An antibody Fv against a DUF6573 family protein from Paenibacillus alvei

The surface covered by this antibody, on a DUF6573 family protein from Paenibacillus alvei, was largely helical, with adjoining loops and a strand edge. Acidic side chains lay beside exposed aromatic and aliphatic ones. Nothing was measured: all structures and outcomes were computed predictions.

Target: MSNNKLEEIYGKVIHSYSRAESIADGSLIDVSEMAREAGFKLPVAMTRAVWGEYIVPSDEDMKLGQSVEGRLWDTLSVMFASARCCSRSEMSFSVVFVIDGNSPLKKLKAIIGPGDKFEPVLTVMMPEEE

Starting antibody: VH: EVQLQQSGPELVKPGASVKMSCKASGYTFTKSLMHWVKQKPGQGLEWIGYIDIESGITKYNEKFKGKATLTSDKSSSTAYMELSSLTSEDSAVYYCARLRAGGYWGQGTLVTVSA VL: DIVMTQSPATLSVTPGDRVSLSCRASQSIELLLHWYRQKSHESPRLLIKYASELESGIPSRFSGSGSGSDFTLSINSVEPEDVGVYYCQNGYPSSLTFGSGTKLEIK

Co-folded model of the target and the binder:
């Protein structure tokens, strides 16, 4: 590879591993449609970790009435209510989830940062992520 | 505008069944839960259960398992509740409600169980 | 199950009084608490969502406060039209519950 091609490859990968690519490969799940209904004016996505751990119910929890739609709405509505009290670009909030017949309170983190065109976007993640 | 239009009042005999309807408009019917709530005369609100319209997943208050059955028809944007083996304890107003993004309630269906 | 406890059961007041209605959840529900008023022979009507956000069209004499497990609905100057039963609601759809209600009466 020429030096120019190496710079192009590594530079482009660093600059162009984008939010759009993260959504396309499933590293982020776009939830902007429901988030807009909850009152958000920004694009909203969740990390794969949050999606898999909390939003998608186990088969057993589905038998107890849990659904992706219900859990996603619970999360987004709590986040919206919590955001009214916070002006920072990073916020912690807690959501009650029905898991294994219990109602544990689970902590999540939301960060506002630049999107691919430097527009403000919101990402929901586990407290230890990023 | 969100609207929930419920079917008219029912006068039924003990032991019978009744099926009531809740027609939704003004939102995407399949992307929401539909809740059902019982209210006996002069008493408080009692949650019966919900149906997730998209998946068909239902959840019932344990008190109403075997009493209430929740279904829906996506093509007509209509949710249904059937009450079986009616007794005088089932005489009440029954509401459907969309509780996401604003708390919208139907007008109620009065069920009277009379010998 | 999240149990919602309201007090008092009945509140008799004179027009112009400031009143406060209490609602407690058996575990933290953060800010996901909604308040409804039901007038005689009507469906419940949403007054306050997310503990403190006034619903469109609701008079500014209504306000809500609290977070976690303790919540309050306040009416800073009661009017005769405020008669009815007030319910708090745990706003989690997957574990939805209502309080028993507070009946507001005018003397």
């Amino acid at each position: 590879m020429s030096n120019n091609k190496l710079e192009e490859i590594y530079g482009k990968v660093i600059h162009s591993y984008s939010r759009a690519e993260s959504i396309a490969d499933g590293s982020l799940i776009d939830v902007s449609e429901m988030a807009r209904e909850a009152g958000f004016k920004l694009p909203v996505a969740m990390t794969r970790a949050v999606w898999g751990e909390y939003i998608v119910p186990s088969d057993e929890d589905m038998k107890l009435g849990q659904s992706v739609e219900g859990r996603l709405w619970d999360t987004l509505s709590v986040m919206f209510a919590s955001a009214r009290c916070c002006s920072r670009s990073e916020m912690s909030f807690s959501v009650v989830f029905v898991i294994d017949g219990n109602s544990p309170l689970k902590k999540l983190k939301a960060i506002i940062g630049p999107g691919d065109k430097f527009e403000p976007v919101l990402t929901v993640m586990m407290p230890e992520e990023e | 505008e969100v609207q929930l239009q419920q079917s008219g009042p029912e006068l039924v005999k003990p032991g019978a069944s009744v099926k009531m309807s809740c027609k939704a408009s003004g939102y995407t019917f399949t992307k929401s839960l539909m809740h059902w709530v019982k209210q006996k005369p002069g008493q408080g609100l009692e949650w019966i259960g919900y149906i997730d319209i998209e998946s068909g997943i239902t959840k019932y208050n344990e008190k109403f398992k075997g009493k209430a059955t929740l279904t829906s028809d996506k093509s007509s944007s209509t949710a249904y509740m059937e009450l079986s083996s009616l007794t005088s304890e089932d005489s009440a107003v029954y509401y459907c409600a969309r509780l996401r993004a604003g708390g919208y309630w139907g007008q109620g269906t009065l069920v009277t169980v009379s010998a | 199950d999240i149990v919602m406890t309201q007090s008092p059961a009945t509140l008799s007041v004179t027009p112009g009084d400031r009143v406060s209605l209490s609602c407690r959840a058996s575990q933290s529900i953060e800010l996901l608490l909604h308040w409804y008023r039901q007038k005689s022979h009507e469906s419940p009507r949403l007054l306050i969502k997310y503990a403190s956000e006034l619903e469109s069209g609701i008079p500014s004499r209504f306000s809500g406060s609290g977070s976690g497990s303790d919540f309050t609905l306040s009416i800073n100057s009661v009017e005769p039209e405020d008669v009815g039963v007030y319910y708090c609601q745990n706003g989690y759809p997957s574990s939805l519950t209502f309080g028993s209600g507070t009946k507001l009466e005018i003397k």

Numbering runs sequentially along each chain, and antibody residues are marked heavy or light. Each design was built on the baseline, the best antibody so far, and compared with it.

The first design swapped T to I at heavy position 58, E to Y at light 53 and Y to F at light 92. Binding was predicted to weaken greatly, and no reliable pose emerged. Heavy T58 had only grazed the target, but light E53 in CDR-L2 had a salt bridge to target R84, which tyrosine cannot form. Light Y92 in CDR-L3 had rested against target D74, V78 and V96 and hydrogen-bonded to the V96 backbone. Phenylalanine keeps the ring but lacks the hydroxyl.

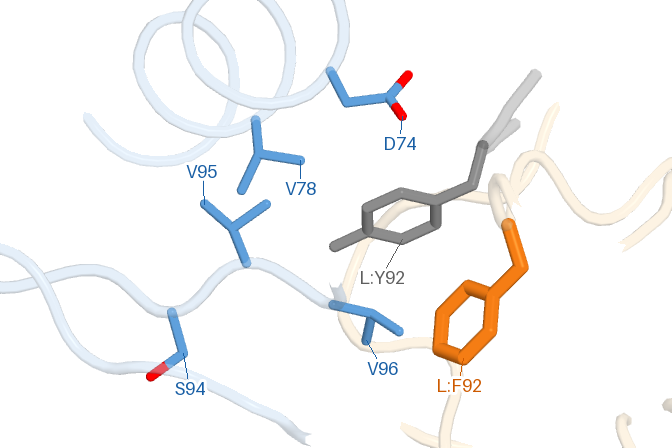
Light Y to F at 92 near target D74, V78 and V96, with the old side chain gray, the new orange and the target blue. In every panel, a dashed line is a polar contact in that particular model; some don't hold up in repeat predictions, and the text doesn't count them.

The second design swapped R to M at heavy 100, L to F at light 32 and S to L at light 94. The baseline was the better predicted binder by far, and the variant could not be placed confidently. Heavy R100 in CDR-H3 had paired with target E37 and E69, and light S94 had hydrogen-bonded to target D74. Hydrophobic replacements offer neither interaction. Phenylalanine may also have crowded target S77 and V78, where light L32 in CDR-L1 had fitted.

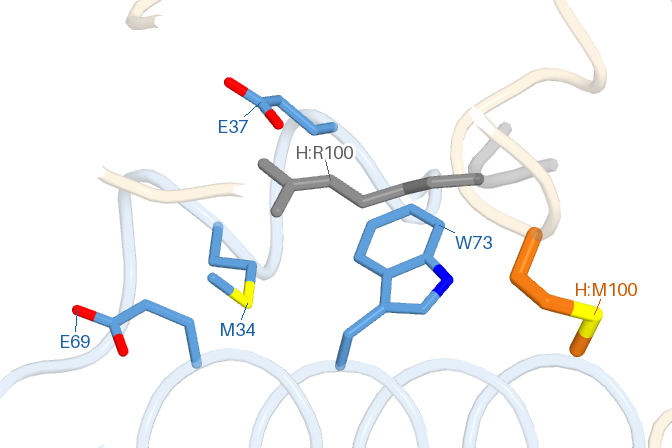
Heavy R to M at 100 near target M34, E37, E69 and W73.

The third design made three light swaps: E to R at 30, L to I at 32 and Y to I at 92. The modelled complex was greatly destabilized, with no dependable pose. The first swap reversed a CDR-L1 charge beside target S94, and the second reshaped the contact with target V78. The third removed the ring spanning target D74, V78 and V96, a plausible but unisolated cause.

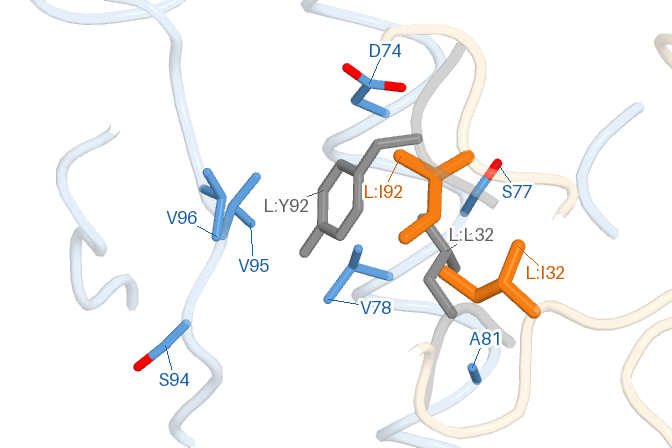
Light Y to I at 92 and L to I at 32 near target D74, S77, V78 and V96.

The fourth design swapped S to Y at heavy 32, E to H at light 30 and S to V at light 95. This was likely a large setback, leaving the pose uncertain. Heavy S32 in CDR-H1 had no consistent contact, light E30 lay against target S94, and light S95 just brushed target V98. Such modest contacts do not explain the loss.

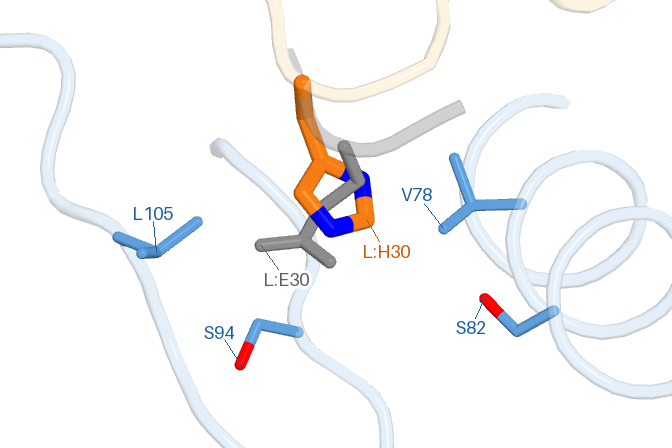
Light E to H at 30 near target V78, S82, S94 and L105.

The fifth design swapped R to V at heavy 100, L to F at light 32 and K to Y at light 49. Predicted affinity fell sharply, and no convincing complex formed. Valine could not replace the arginine's salt bridges, while framework residue light K49 had only skimmed target R84. Phenylalanine at light 32 had now accompanied two large losses, though never alone.

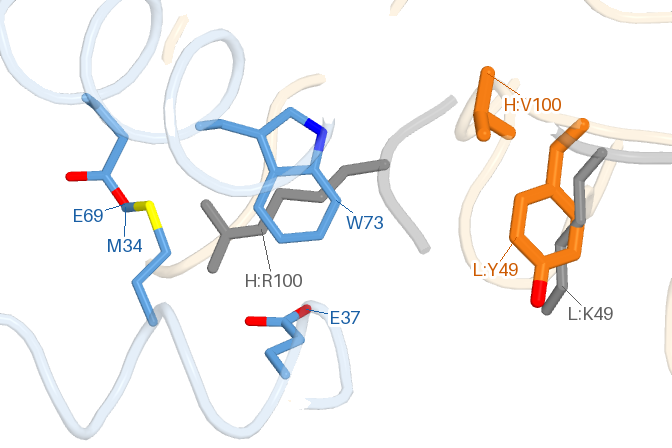
Heavy R to V at 100 and light K to Y at 49, laid onto the earlier pose, with target M34, E37, E69 and W73.

The sixth design swapped K to Y at heavy 31, I to H at heavy 57 and S to E at light 52. The baseline was predicted to bind far better, and the variant's placement was unresolved. Tyrosine removed the charge linking CDR-H1 to target E33. Histidine put a polar ring where heavy I57 in CDR-H2 had nestled against target M62, G65 and S67. Light S52 had been marginal, at the edge of target R84.

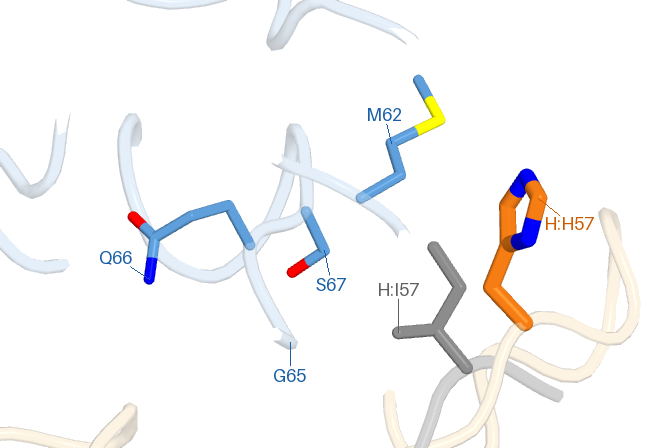
Heavy I to H at 57 near target M62, G65, Q66 and S67.

The seventh design swapped L to E at heavy 33, T to K at heavy 58 and L to I at light 32. The modelled complex was essentially unaffected, so the baseline stood. Both heavy positions remained peripheral, and light I32 kept contact with target V78 while losing S77. Its tolerance here suggested that the third design had suffered mainly from its other swaps.

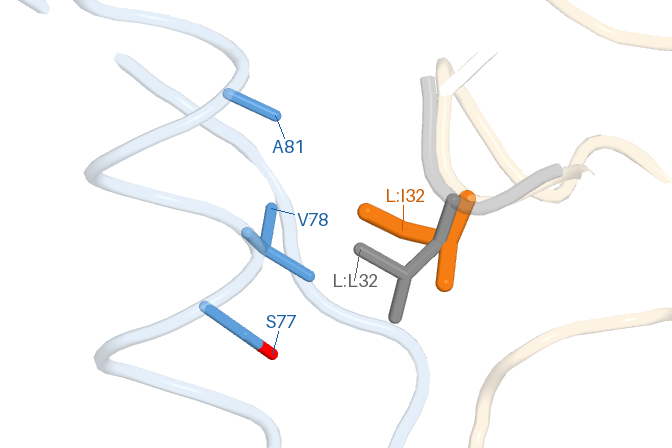
Light L to I at 32 near target S77, V78 and A81.

The eighth design swapped E to K at heavy 54 and S to L at light 95. This was likely an improvement, and it became the baseline. Heavy K54 in CDR-H2 lightly touched target E69, replacing a potentially repulsive charge with a complementary one. Light L95 settled against target V96 and V98, hydrophobic partners better suited to leucine than serine. Either swap could have contributed.

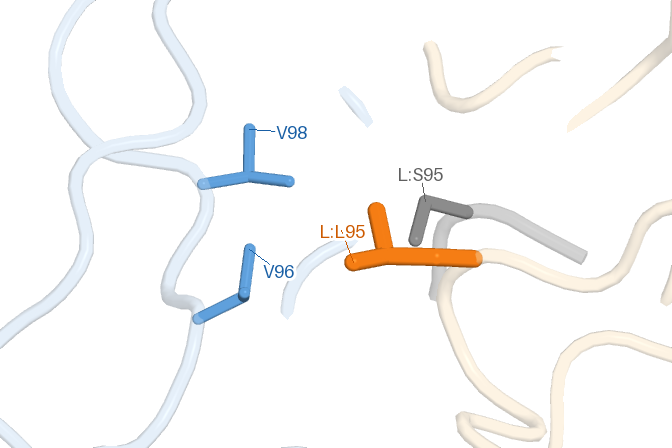
Light S to L at 95 near target V96 and V98.

The ninth design swapped S to T at heavy 55, Y to F at light 50 and S to D at light 52. Predicted affinity dropped. In CDR-L2, light F50 kept the ring's contacts with target F80 and A81 and added S77, while light D52 gained a salt bridge to target R84. Heavy 55 lost only a faint touch on target S67. These contacts leave the decline unexplained.

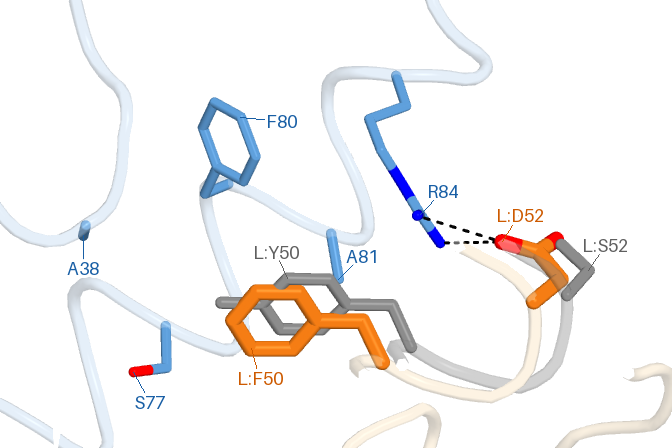
Light Y to F at 50 and S to D at 52 near target S77, F80, A81 and R84.

The tenth design swapped Y to L at heavy 50, D to N at heavy 52 and S to D at light 52. The baseline remained the better predicted binder. Heavy N52 hydrogen-bonded to target S67 and E69, and light D52 again paired with target R84. However, leucine lost the tyrosine's hydrogen bond to the target G65 backbone, heavy I57 left target G65 and S67, and heavy R100 lost its bridge to target E69. Loosening around CDR-H2 may have outweighed the gains.

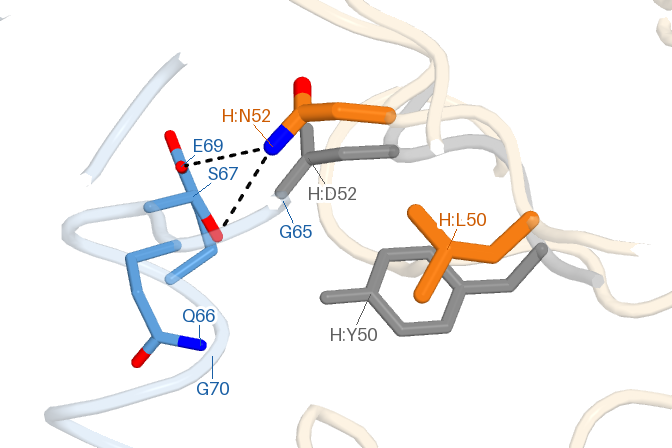
Heavy D to N at 52 and Y to L at 50 near target G65, S67 and E69.

The eleventh design swapped L to I at heavy 33, R to S at heavy 100 and P to I at light 93. The modelled complex was stabilized, and these swaps were kept. Heavy S100 retained contact with target W73 but gave up M34 and both salt bridges, so arginine was evidently dispensable in this setting. Light I93 also met target W73 and, having the amide hydrogen that proline lacks, bonded through its backbone to target D74. Light S94 added another backbone bond to that aspartate. Heavy I33 grazed the target near E69. The new bonds may have offset both the lost bridges and an unfavorable approach of heavy D52 to target E69.

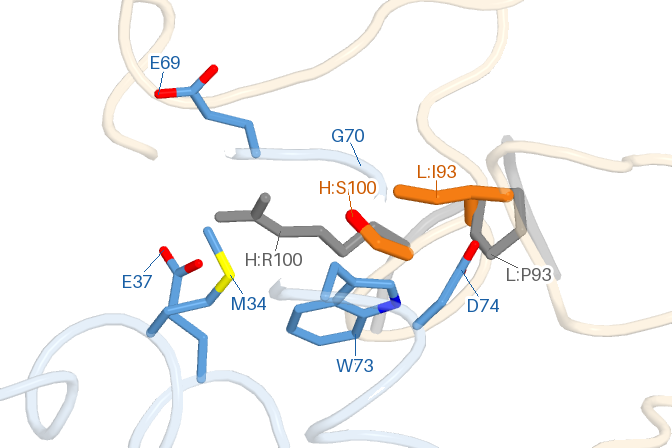
Heavy R to S at 100 and light P to I at 93 near target E37, E69, W73 and D74.

The twelfth design swapped S to L at heavy 100, E to Q at light 30 and L to F at light 95. This was likely a wash, and the baseline stayed. Heavy L100 still met target W73, light F95 still covered target V96 and V98, and light Q30 made only glancing contacts. The larger side chains apparently found little more to grip.

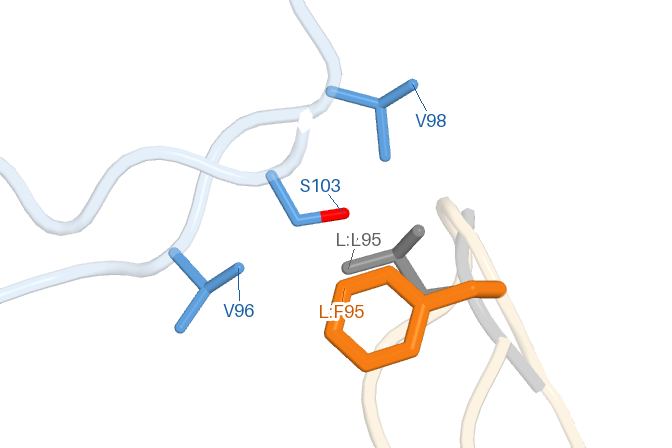
Light L to F at 95 near target V96, V98 and S103.

The thirteenth design swapped K to H at heavy 54, E to Y at light 30 and L to Y at light 32. Predicted affinity fell steeply, with no trustworthy pose. Heavy K54 had by now formed a salt bridge with target E69, which a mostly neutral histidine would struggle to maintain. Light E30 had been peripheral, but another ring at light 32 again suggested crowding against target S77 and V78.

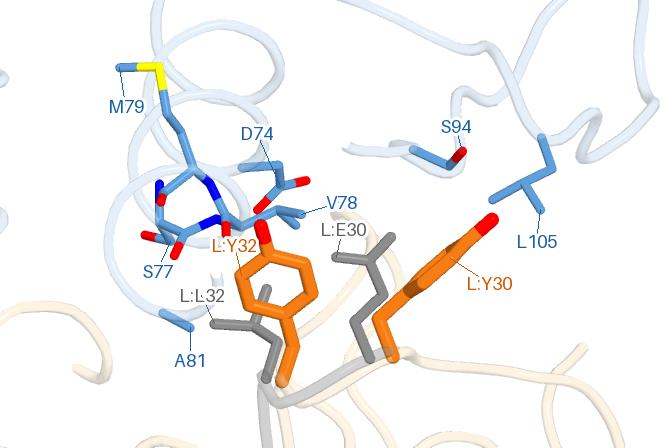
Light E to Y at 30 and L to Y at 32, laid onto the earlier pose, near target S77, V78 and S94.

The fourteenth design swapped T to N at heavy 28, L to F at heavy 99 and A to G at heavy 101. The variant was the better predicted binder and became the baseline. Heavy N28 in CDR-H1 gained a hydrogen bond to target E33. In CDR-H3, heavy F99 came just within reach of target W73, while heavy G101 touched it less than alanine had. Light S94 gained a bond to the target G70 backbone, and light L95 lost target V96. The added hydrogen bonds may explain the gain.

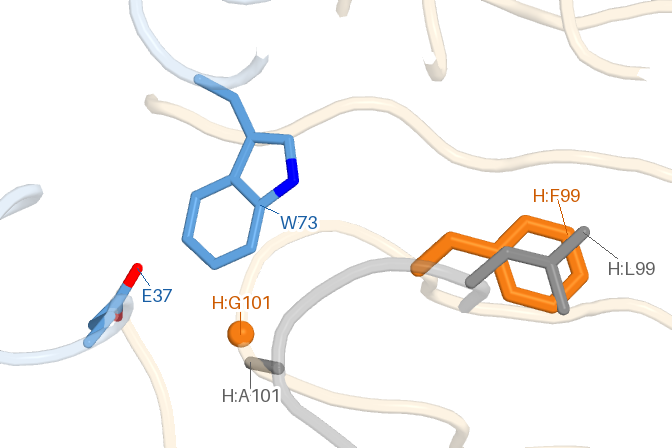
Heavy A to G at 101 and L to F at 99 near target E37 and W73.

This design was the best overall, combining the swaps of the eighth, eleventh and fourteenth. It had a confidently modelled interface and was predicted to bind far better than the start.

Final antibody: VH: EVQLQQSGPELVKPGASVKMSCKASGYNFTKSIMHWVKQKPGQGLEWIGYIDIKSGITKYNEKFKGKATLTSDKSSSTAYMELSSLTSEDSAVYYCARFSGGGYWGQGTLVTVSA VL: DIVMTQSPATLSVTPGDRVSLSCRASQSIELLLHWYRQKSHESPRLLIKYASELESGIPSRFSGSGSGSDFTLSINSVEPEDVGVYYCQNGYISLLTFGSGTKLEIK

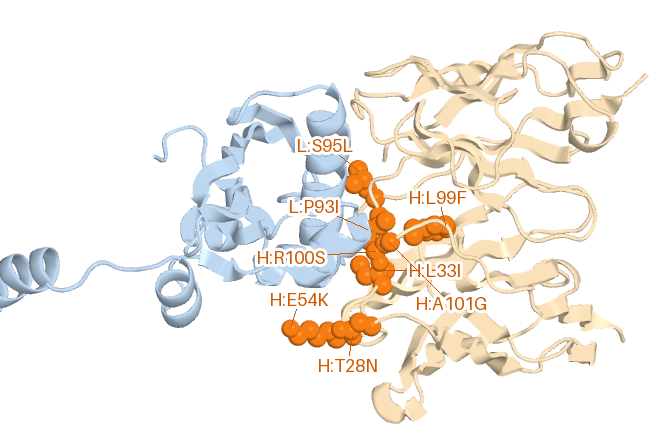
The final complex, with the target pale blue, the antibody pale orange and the changed side chains as orange spheres.

The predictions favored a CDR-L3 combining hydrophobic contact with hydrogen bonds: tyrosine at light 92 against target V78 and V96, isoleucine at 93 and serine at 94 around target W73 and D74, and leucine or phenylalanine at 95 against target V98. Light 32 suited an aliphatic side chain, while light Y50 covered target F80 and A81 and light E53 paired with target R84. Heavy N28, K31, K54 and R98 complemented the acidic target residues E33, E37 and E69, and heavy Y50, D52 and I57 held the target loop around G65 and S67. Heavy 100 needed no charge in the later designs.

The predictions argued against rings at light 30 or 32, replacing light Y92, and aspartate at light 52 despite its extra salt bridge. Because every swap was tried in combination, these cautions remain inferences.